The target, a RelE/ParE family toxin of a type II toxin-antitoxin system from Myxococcota: MTTVVVVADAEEQLTEIVHWWFEHRREAPMLVLEEFERCVTLLEHTPDVGTSFRRARIPGVRRVLLGRTKHFVYYVHDAAHDVVYVIAVWGAPLGGDPLLRTPR

The starting binder, an antibody Fv: VH: EVQLVESGGGVVQPGGSLRLSCAASGFTISEYYVHWVRQAPGKGLEWVSVIGRDDEYTYYADSVKGRFSISRDDSKNSLYLQMNSLRTEDTALYYCAKGDNGTTIEEFLSGSEKFVWGQGTTVTVSS VL: QSVLTQPPSASGTPGQRVTISCSGSSSNSRIGNVNWYQQLPGTAPKLLIYSNKLRPSGVPDRFSGSKSGTSASLAISGLQSEDEADYYCAAKRILKGMVFGGGTKLTVL

The predicted pose of the binder on its target:
């Protein structure tokens, strides 16, 4: 199975999103975290499943839509090391694209 | 080279307080998640606390929550653990440790200087 | 308090392969990425494996790690007497900090 690594920038974005969900979506406070965890499992088995996101400055960026919560998981697949790096988590309803930069 | 040096340990009575320090060199402490981990004599490792890159992101083990406070001073490149209301079960060797999250993918893949630990500072809580 | 379960002990003879397991406290729980640490007597722990299977620079390739969704394993091939130590798994959960397994004392016979 491919190893999925959530880089610090993406983990911080996800943390903010999950805290927001806890405060403002009390009917399903865990939903975004649950969808994210299912996405990690999907990427472990099928690392190339995401659609290409060519507006990124970093080549090879793909994304997966979290269908219930309407966030995209942005990632790159390093096939040589069998690693997926999740580089951003960003809400589709917010419009625009996340600032994608060298992962931290 | 990456180094972490703990200090501030000592002997204290139950109910007392201590402040542990961890001086970092060879890396910028605010760029990494940094942890406190303890080990009671003859026992296994127990995670105590972490501070993230954003210093509002702190987490604590249930056994210390409400009694211990993690912080850092970026100008001194140092991590702290304020320990209040100490109990005999807090007796342990306390380590600080640099987390394994890197600032770049290249740093992550290099594998060098990942999860560096200090030598620890001893806390003894006894009457 | 430990979410991760390890056998309390393991043993082997020089040259053998030994595995040490690490499993979550619930069969339905996903564990995060797993690190493995070696602790020789009287010393600080040393990282052997990070992110389930990656080796930091300087760790011999006879140490290997693997993970399936609910459990992880450390394998030591070509066992040597200096491998006698305590071994800990650790996992990070998003928004919940870190947890160590109880540790496994490895004896080389």
């Amino acid at each position: 199975m491919t190893t999925v690594v959530v880089v610090a920038d993406a983990e911080e974005q996800l943390t903010e999103i999950v805290h927001w969900w806890f405060e403002h979506r009390r009917e399903a406070p865990m939903l975004v975290l649950e969808e994210f965890e299912r996405c990690v499992t999907l990427l472990e088995h099928t690392p190339d499943v995401g659609t290409s996101f060519r507006r990124a400055r970093i080549p090879g960026v793909r994304r997966v839509l979290l269908g219930r919560t309407k966030h995209f998981v942005y990632y790159v697949h390093d096939a040589a090391h069998d690693v997926v790096y999740v580089i951003a988590v960003w809400g589709a309803p917010l419009g625009g694209d996340p600032l994608l930069r060298t992962p931290r | 080279e990456v180094q972490l040096v703990e200090s501030g340990g000592g002997v204290v009575q139950p109910g007392g307080s201590l402040r542990l320090s961890c001086a970092a060199s060879g890396f910028t402490i605010s760029e990494y998640y940094v942890h406190w981990v303890r080990q009671a004599p003859g026992k296994g490792l127990e995670w105590v606390s972490v501070i993230g890159r954003d210093d509002e992101y702190t987490y604590y083990a249930d056994s210390v929550k409400g009694r211990f406070s993690i912080s850092r001073d970026d100008s001194k490149n140092s991590l702290y653990l304020q320990m209040n209301s100490l109990r005999t079960e807090d007796t342990a060797l306390y380590y600080c440790a640099k987390g394994d999250n890197g600032t770049t993918i290249e740093e992550f893949l290099s594998g060098s200087e990942k999860f560096v630990w200090g030598q620890g500072t001893t806390v003894t809580v006894s009457s | 308090q430990s979410v991760l379960t390890q056998p309390p002990s393991a043993s082997g003879t020089p040259g053998q392969r030994v595995t040490i397991s690490c499993s979550g406290s619930s069969s339905n729980s996903r564990i995060g990425n797993v690190n493995w640490y070696q602790q020789l007597p009287g010393t600080a722990p040393k990282l052997l494996i990070y992110s389930n299977k990656l080796r930091p620079s300087g760790v011999p390739d006879r140490f290997s790690g693997s993970k399936s969704g609910t459990s992880a394993s450390l394998a030591i091939s070509g066992l040597q007497s200096e491998d006698e130590a305590d071994y800990y798994c650790a996992a990070k959960r998003i928004l919940k900090g870190m947890v160590f397994g109880g540790g496994t004392k490895l004896t080389v016979l």

The site spans the target's helical residues from A8 to H19 and L33 to E44, strand residues around V5 and Y85, and the tail at P103 and R104. Binder residues carry H: or L: for the heavy or light chain, and target residues have no prefix. Numbering is sequential along each chain.

All structures and binding effects here are computed predictions, not measurements. Each variant is built on and compared with the template, the best design so far.

H:Y33 grazes E11 and E12, H:D54 grazes E12, and H:I105 rests against Y85 and P103. Are H:Y33->H, H:D54->S and H:I105->L together harmful or helpful to the complex?

Result: Very harmful, as predicted here. No reliable bound arrangement emerges, and no single change can be blamed.

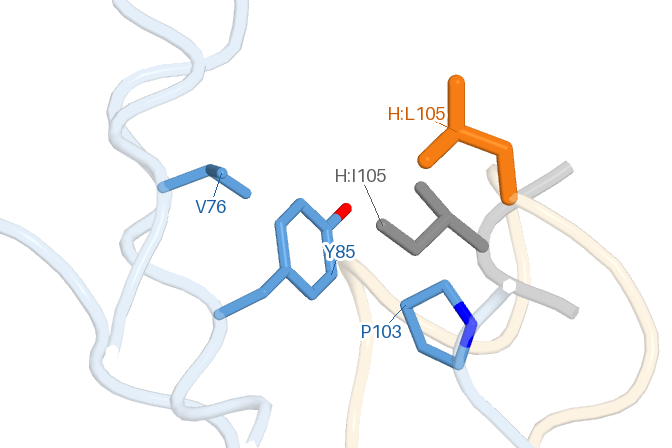
H:I105->L overlaid on the template's pose near V76, Y85 and P103, with the old side chain gray, the new one orange and target residues blue. Each close-up shows one of several predicted models, with close polar atoms joined by dashes; the text goes by what most predictions agree on, which may be fewer bonds.

Does H:Y33->N alone, replacing the tyrosine that skims E11 and E12, make this a weaker binder?

Result: Yes, it is predicted to be far weaker, with no dependable placement. Such light contacts do not explain the loss; the ring may support the neighbouring binder loops.

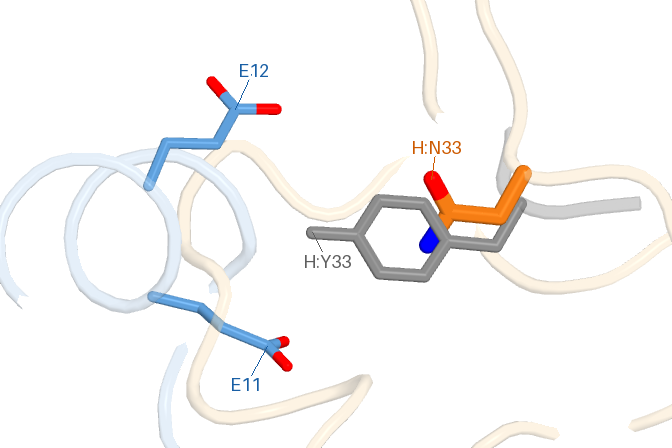
H:Y33->N overlaid on the template's pose near E11 and E12.

H:F108, in CDR-H3, lies against V5 and Y85. With H:F108->I, is binding tightened or loosened?

Result: Seemingly neither, in the model. Isoleucine keeps Y85 and trades V5 for V7, and L:K53 gains a hydrogen bond to the H81 backbone, while H:I105 loses P103 and H:L109 loses H81. A smaller hydrophobic group apparently suffices, but the template keeps phenylalanine.

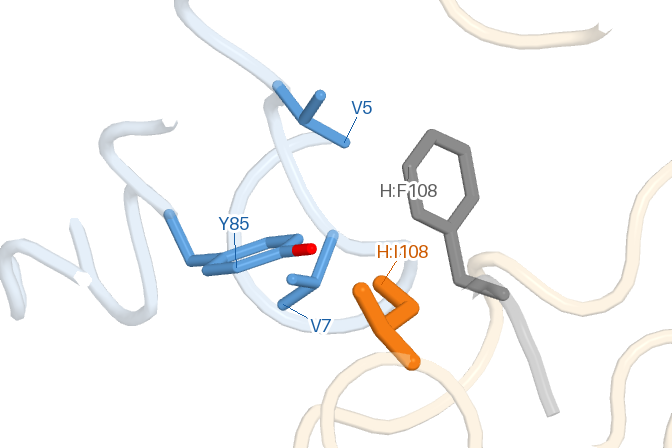
H:F108->I with V5, V7 and Y85.

H:T104, also in CDR-H3, brushes the target's T102, P103 and R104. Up, down, or flat: binding after H:T104->M?

Result: Predicted binding is down. Methionine reaches V76, Y85 and I87, and the binder shifts. H:E31 meets R104, and H:Y33 and H:G102 hydrogen-bond to D9, but H:I105 loses Y85, H:F108 loses V5 and H:L109 loses H81. The lost packing probably outweighs the gains.

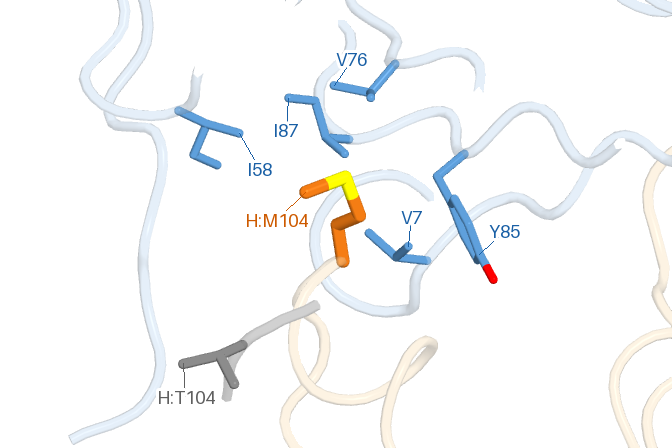
H:T104->M with V76, Y85 and I87, the old binder overlaid on the new pose.

L:K53 makes a salt bridge with D82 and hydrogen-bonds to its backbone, L:K92 pairs with E11, and H:Y33 skims E11 and E12. Do H:Y33->H, L:K53->Q and L:K92->N harm or help the complex?

Result: They harm it badly in the prediction, which finds no convincing pose. Neutral amides cannot keep the salt bridges, though losing the tyrosine might be enough by itself.

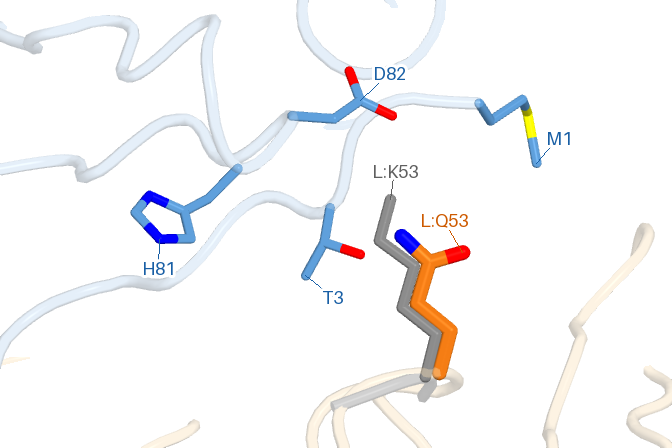
L:K53->Q overlaid on the template's pose near T3, H81 and D82.

H:R53 lies against A8 and forms salt bridges with D9 and E12, close to the like-charged R104. H:I105 contacts Y85 and P103, and H:L109 contacts H81 and Y85. Might H:R53->W, H:I105->L and H:L109->A make a weaker binder?

Result: Yes, a much weaker one is expected, and its placement is uncertain. Losing a charge that suits the acidic helix and trimming hydrophobic bulk could both contribute.

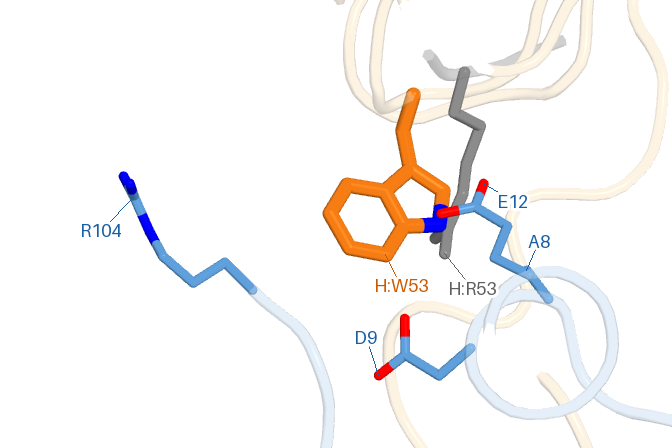
H:R53->W with A8, D9, E12 and R104.

H:Y59 only just reaches T15, as H:G102 does R104, while L:K53 holds D82. With H:Y59->H, H:G102->W and L:K53->Q, is binding tightened or loosened?

Result: Greatly loosened, by the look of the prediction, which leaves the complex unresolved. Tryptophan may not fit where glycine lets CDR-H3 bend, and glutamine lacks the charge that suits D82.

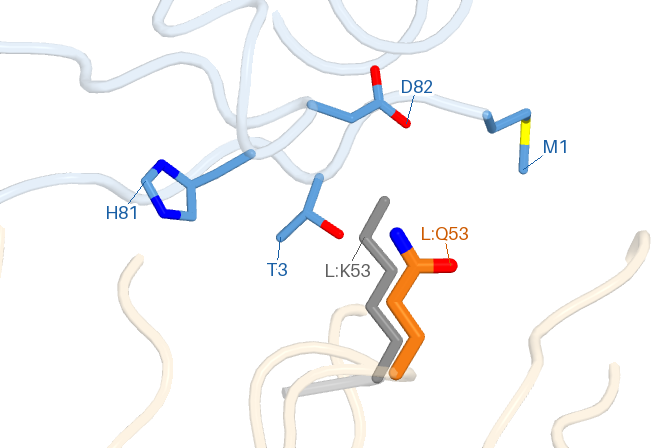
L:K53->Q overlaid on the template's pose near M1, T3, H81 and D82.

H:G52, in CDR-H2, has no lasting contact with the target. Up, down, or flat: binding after H:G52->L?

Result: Up, as computed, and this variant becomes the template. Leucine only brushes E12 and T15, but H:Y33 gains a hydrogen bond to E11, H:R53 settles against E12 and H:Y57 against H19. The added bulk probably helps position its neighbours.

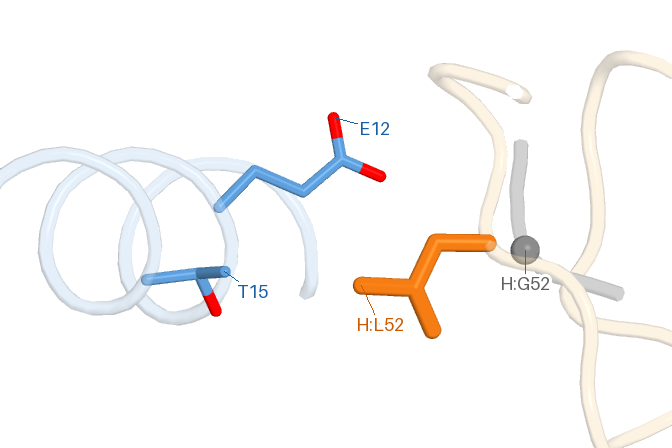
H:G52->L with E12 and T15.

H:Y33 now lies against A8 and E11 and hydrogen-bonds to the latter. H:I105 contacts Y85 and P103, and L:I94 contacts F36. Are H:Y33->W, H:I105->L and L:I94->L harmful or helpful?

Result: Severely harmful in the model, with no trustworthy pose. Tryptophan is larger and lacks tyrosine's hydroxyl, a plausible cause, though either leucine could contribute.

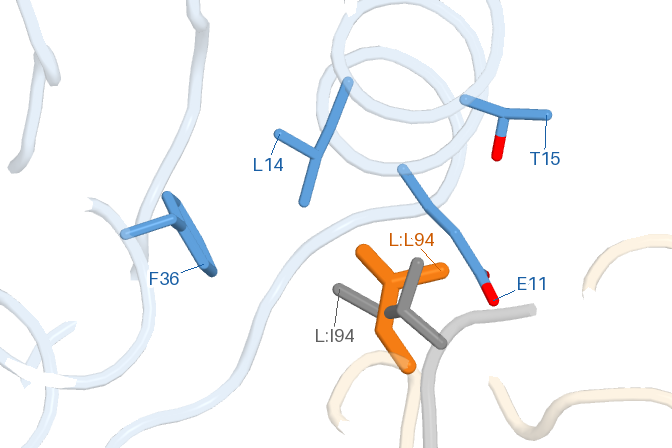
L:I94->L with E11, L14, T15 and F36.

H:D54 sits near the like-charged E16, H:N101 rests on A8, and L:L54 has no steady partner on the target. Could you tell me whether H:D54->T, H:N101->D and L:L54->F make a weaker binder?

Result: Not weaker; predicted stronger, in fact, and all three changes enter the template. L:F54 covers T3 and V83, and H:F108 also gains V83. H:T54 grazes E12, while H:D101 makes no stable contact. Added strand packing and relief of charge repulsion are both likely reasons, but their shares cannot be separated.

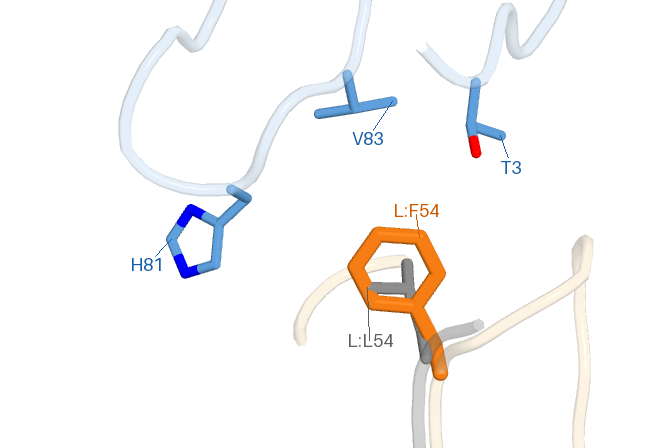
L:L54->F with T3, H81 and V83.

H:E31 forms a salt bridge with R104, as L:R30 does with E44, and H:T103 shares a backbone hydrogen bond with A8. Up, down, or flat: binding after H:E31->D, H:T103->S and L:R30->F?

Result: Flat in the prediction, so the template stays. H:D31 loses steady contact, H:S103 skims V7, and a hydrogen bond from L:N52 to T3 disappears. L:F30 lies against E37 and V40, which may offset the polar losses.

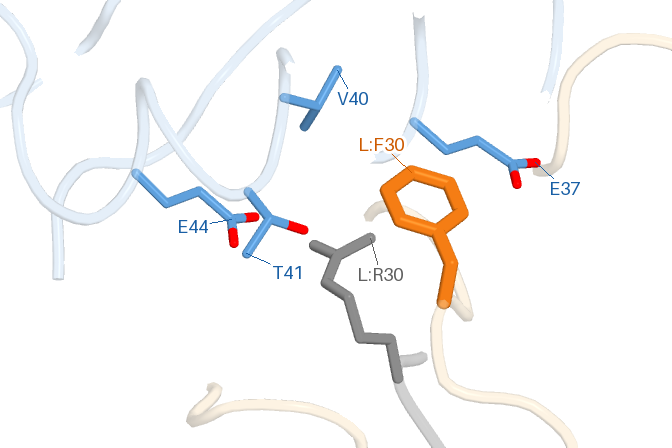
L:R30->F with E37, V40, T41 and E44.

H:Y57 lies along T15, E16 and H19 and hydrogen-bonds to E16. H:T104 contacts P103 and R104, and L:L95 contacts T15 and V18. Do H:Y57->W, H:T104->S and L:L95->Y harm or help the complex?

Result: The computed harm is large, and the binder cannot be placed reliably. The bigger side chains may crowd the helix around T15, while serine offers the tail less surface.

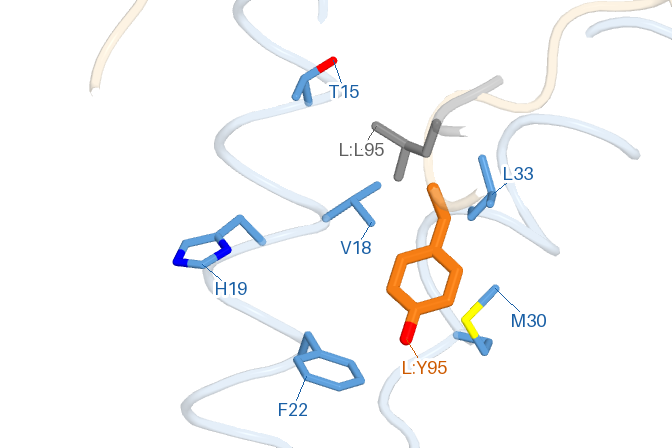
L:L95->Y with T15, V18, H19 and L33.

Would H:T104->L, replacing the threonine that rests against P103 and R104, make a weaker binder?

Result: Not weaker, just about equivalent in the model, and it is not kept. Leucine holds the same partners, though L:N52 loses its bond to T3. Methionine on the earlier template reached into the strands as the binder shifted; branched leucine stays at the tail, perhaps explaining why it is tolerated.

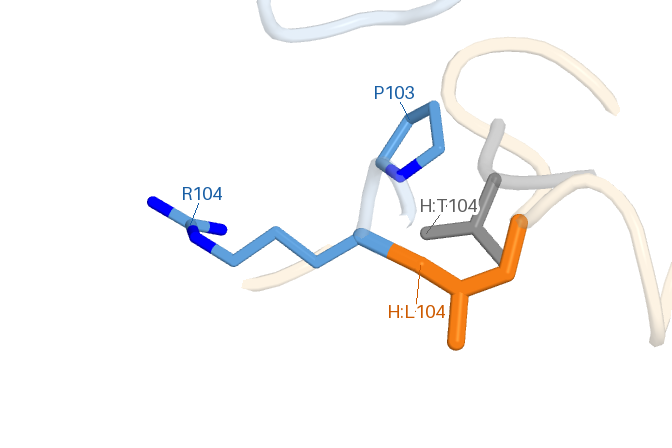
H:T104->L with P103 and R104.

H:I105 leans on Y85. With H:I105->M, is binding tightened or loosened?

Result: Seemingly neither, as computed, and isoleucine stays. Methionine also meets Y85, while the bond from L:N52 to T3 is lost. A flexible hydrophobic chain appears able to do the same job.

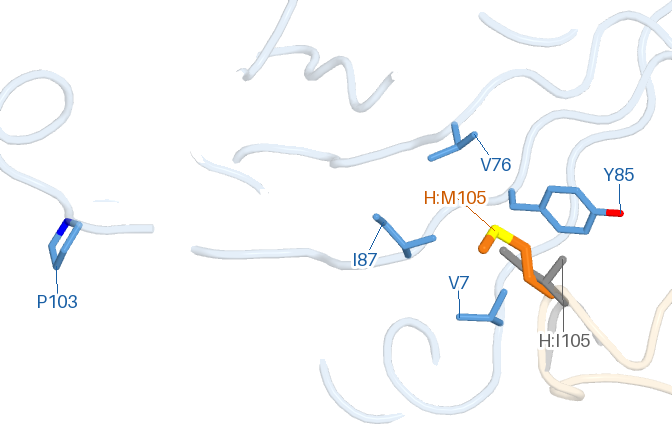
H:I105->M with V76, Y85, I87 and P103.

L:I94, in CDR-L3, sits against the target's L33 and F36. Up, down, or flat: binding after L:I94->L?

Result: Predicted binding is flat, leaving the template unchanged. Leucine keeps F36 and exchanges L33 for E11 and L14, and H:R53 gains a backbone hydrogen bond with E12. This tolerance suggests that the earlier loss involving L:I94->L owes more to its companions, H:Y33->W and H:I105->L.

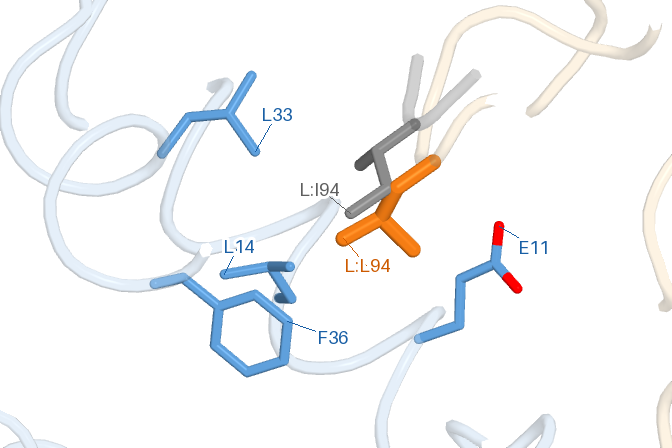
L:I94->L with E11, L14, L33 and F36.

H:Y33 touches and hydrogen-bonds to E11, H:Y57 lines T15, E16 and H19 with a hydrogen bond to E16, and H:G102 grazes A8 and E11. Are H:Y33->H, H:Y57->K and H:G102->L harmful or helpful?

Result: Very harmful by prediction, with no credible bound arrangement. Any attraction between lysine and E16 apparently cannot make up for replacing both tyrosines and enlarging the glycine.

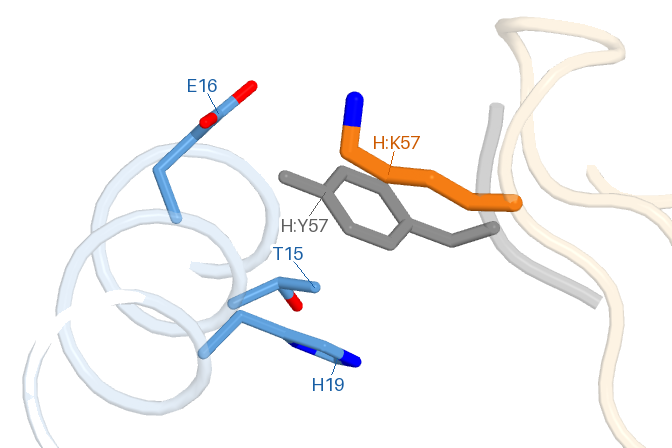
H:Y57->K overlaid on the template's pose near T15, E16 and H19.

L:L95, in CDR-L3, nestles against T15 and V18. I wonder, does L:L95->N make a weaker binder?

Result: Yes, far weaker in the model, with no settled pose. Asparagine is close to leucine in size but polar, so this patch probably needs a hydrophobic partner.

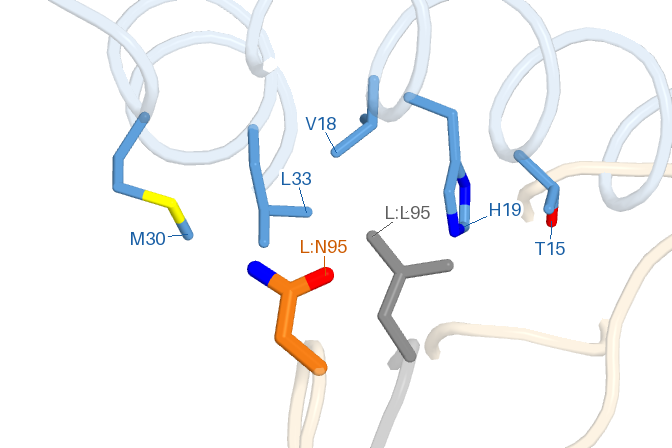
L:L95->N overlaid on the template's pose near T15, V18 and L33.

The best design overall carries H:G52->L, H:D54->T, H:N101->D and L:L54->F: VH: EVQLVESGGGVVQPGGSLRLSCAASGFTISEYYVHWVRQAPGKGLEWVSVILRTDEYTYYADSVKGRFSISRDDSKNSLYLQMNSLRTEDTALYYCAKGDDGTTIEEFLSGSEKFVWGQGTTVTVSS VL: QSVLTQPPSASGTPGQRVTISCSGSSSNSRIGNVNWYQQLPGTAPKLLIYSNKFRPSGVPDRFSGSKSGTSASLAISGLQSEDEADYYCAAKRILKGMVFGGGTKLTVL

It is predicted to bind far better than the starting design, and its interface is modelled with confidence.

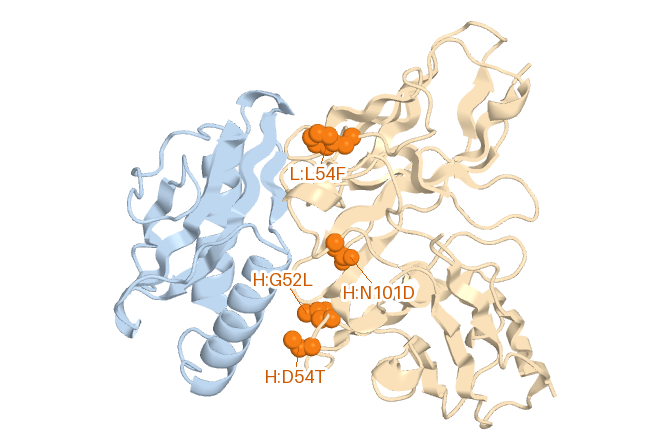
The whole final complex, with the target pale blue, the binder pale orange and side chains that differ from the start as orange spheres.

What does this target want from a binder? Along its acidic helix, the predictions favor positive charges and tyrosines: H:R53 for D9 and E12, L:K92 and H:Y33 for E11, and H:Y57 along T15, E16 and H19. They also favor hydrophobic L:L95 against T15 and V18, and leucine over glycine at H:52. Changes made singly support H:Y33, H:L52 and L:L95; the others rest on contacts and combined changes.

On the strands, the predictions favor hydrophobic cover from H:I105, H:F108, H:L109 and L:F54, with L:K53 paired to D82. L:F54 improves the design as part of a set that also removes an acid near E16. There is some latitude: methionine at H:105, isoleucine at H:108 and leucine at H:104 or L:94 are each roughly neutral, and the salt bridges to E44 and R104 appear replaceable.

The predictions argue against replacing H:Y33, putting a small polar residue at L:95, or placing methionine at H:104, where new contacts come at the cost of existing CDR-H3 packing. Less certainly, they discourage bulky residues at H:102 and removal of the positive charges facing D9, E11, E12 and D82.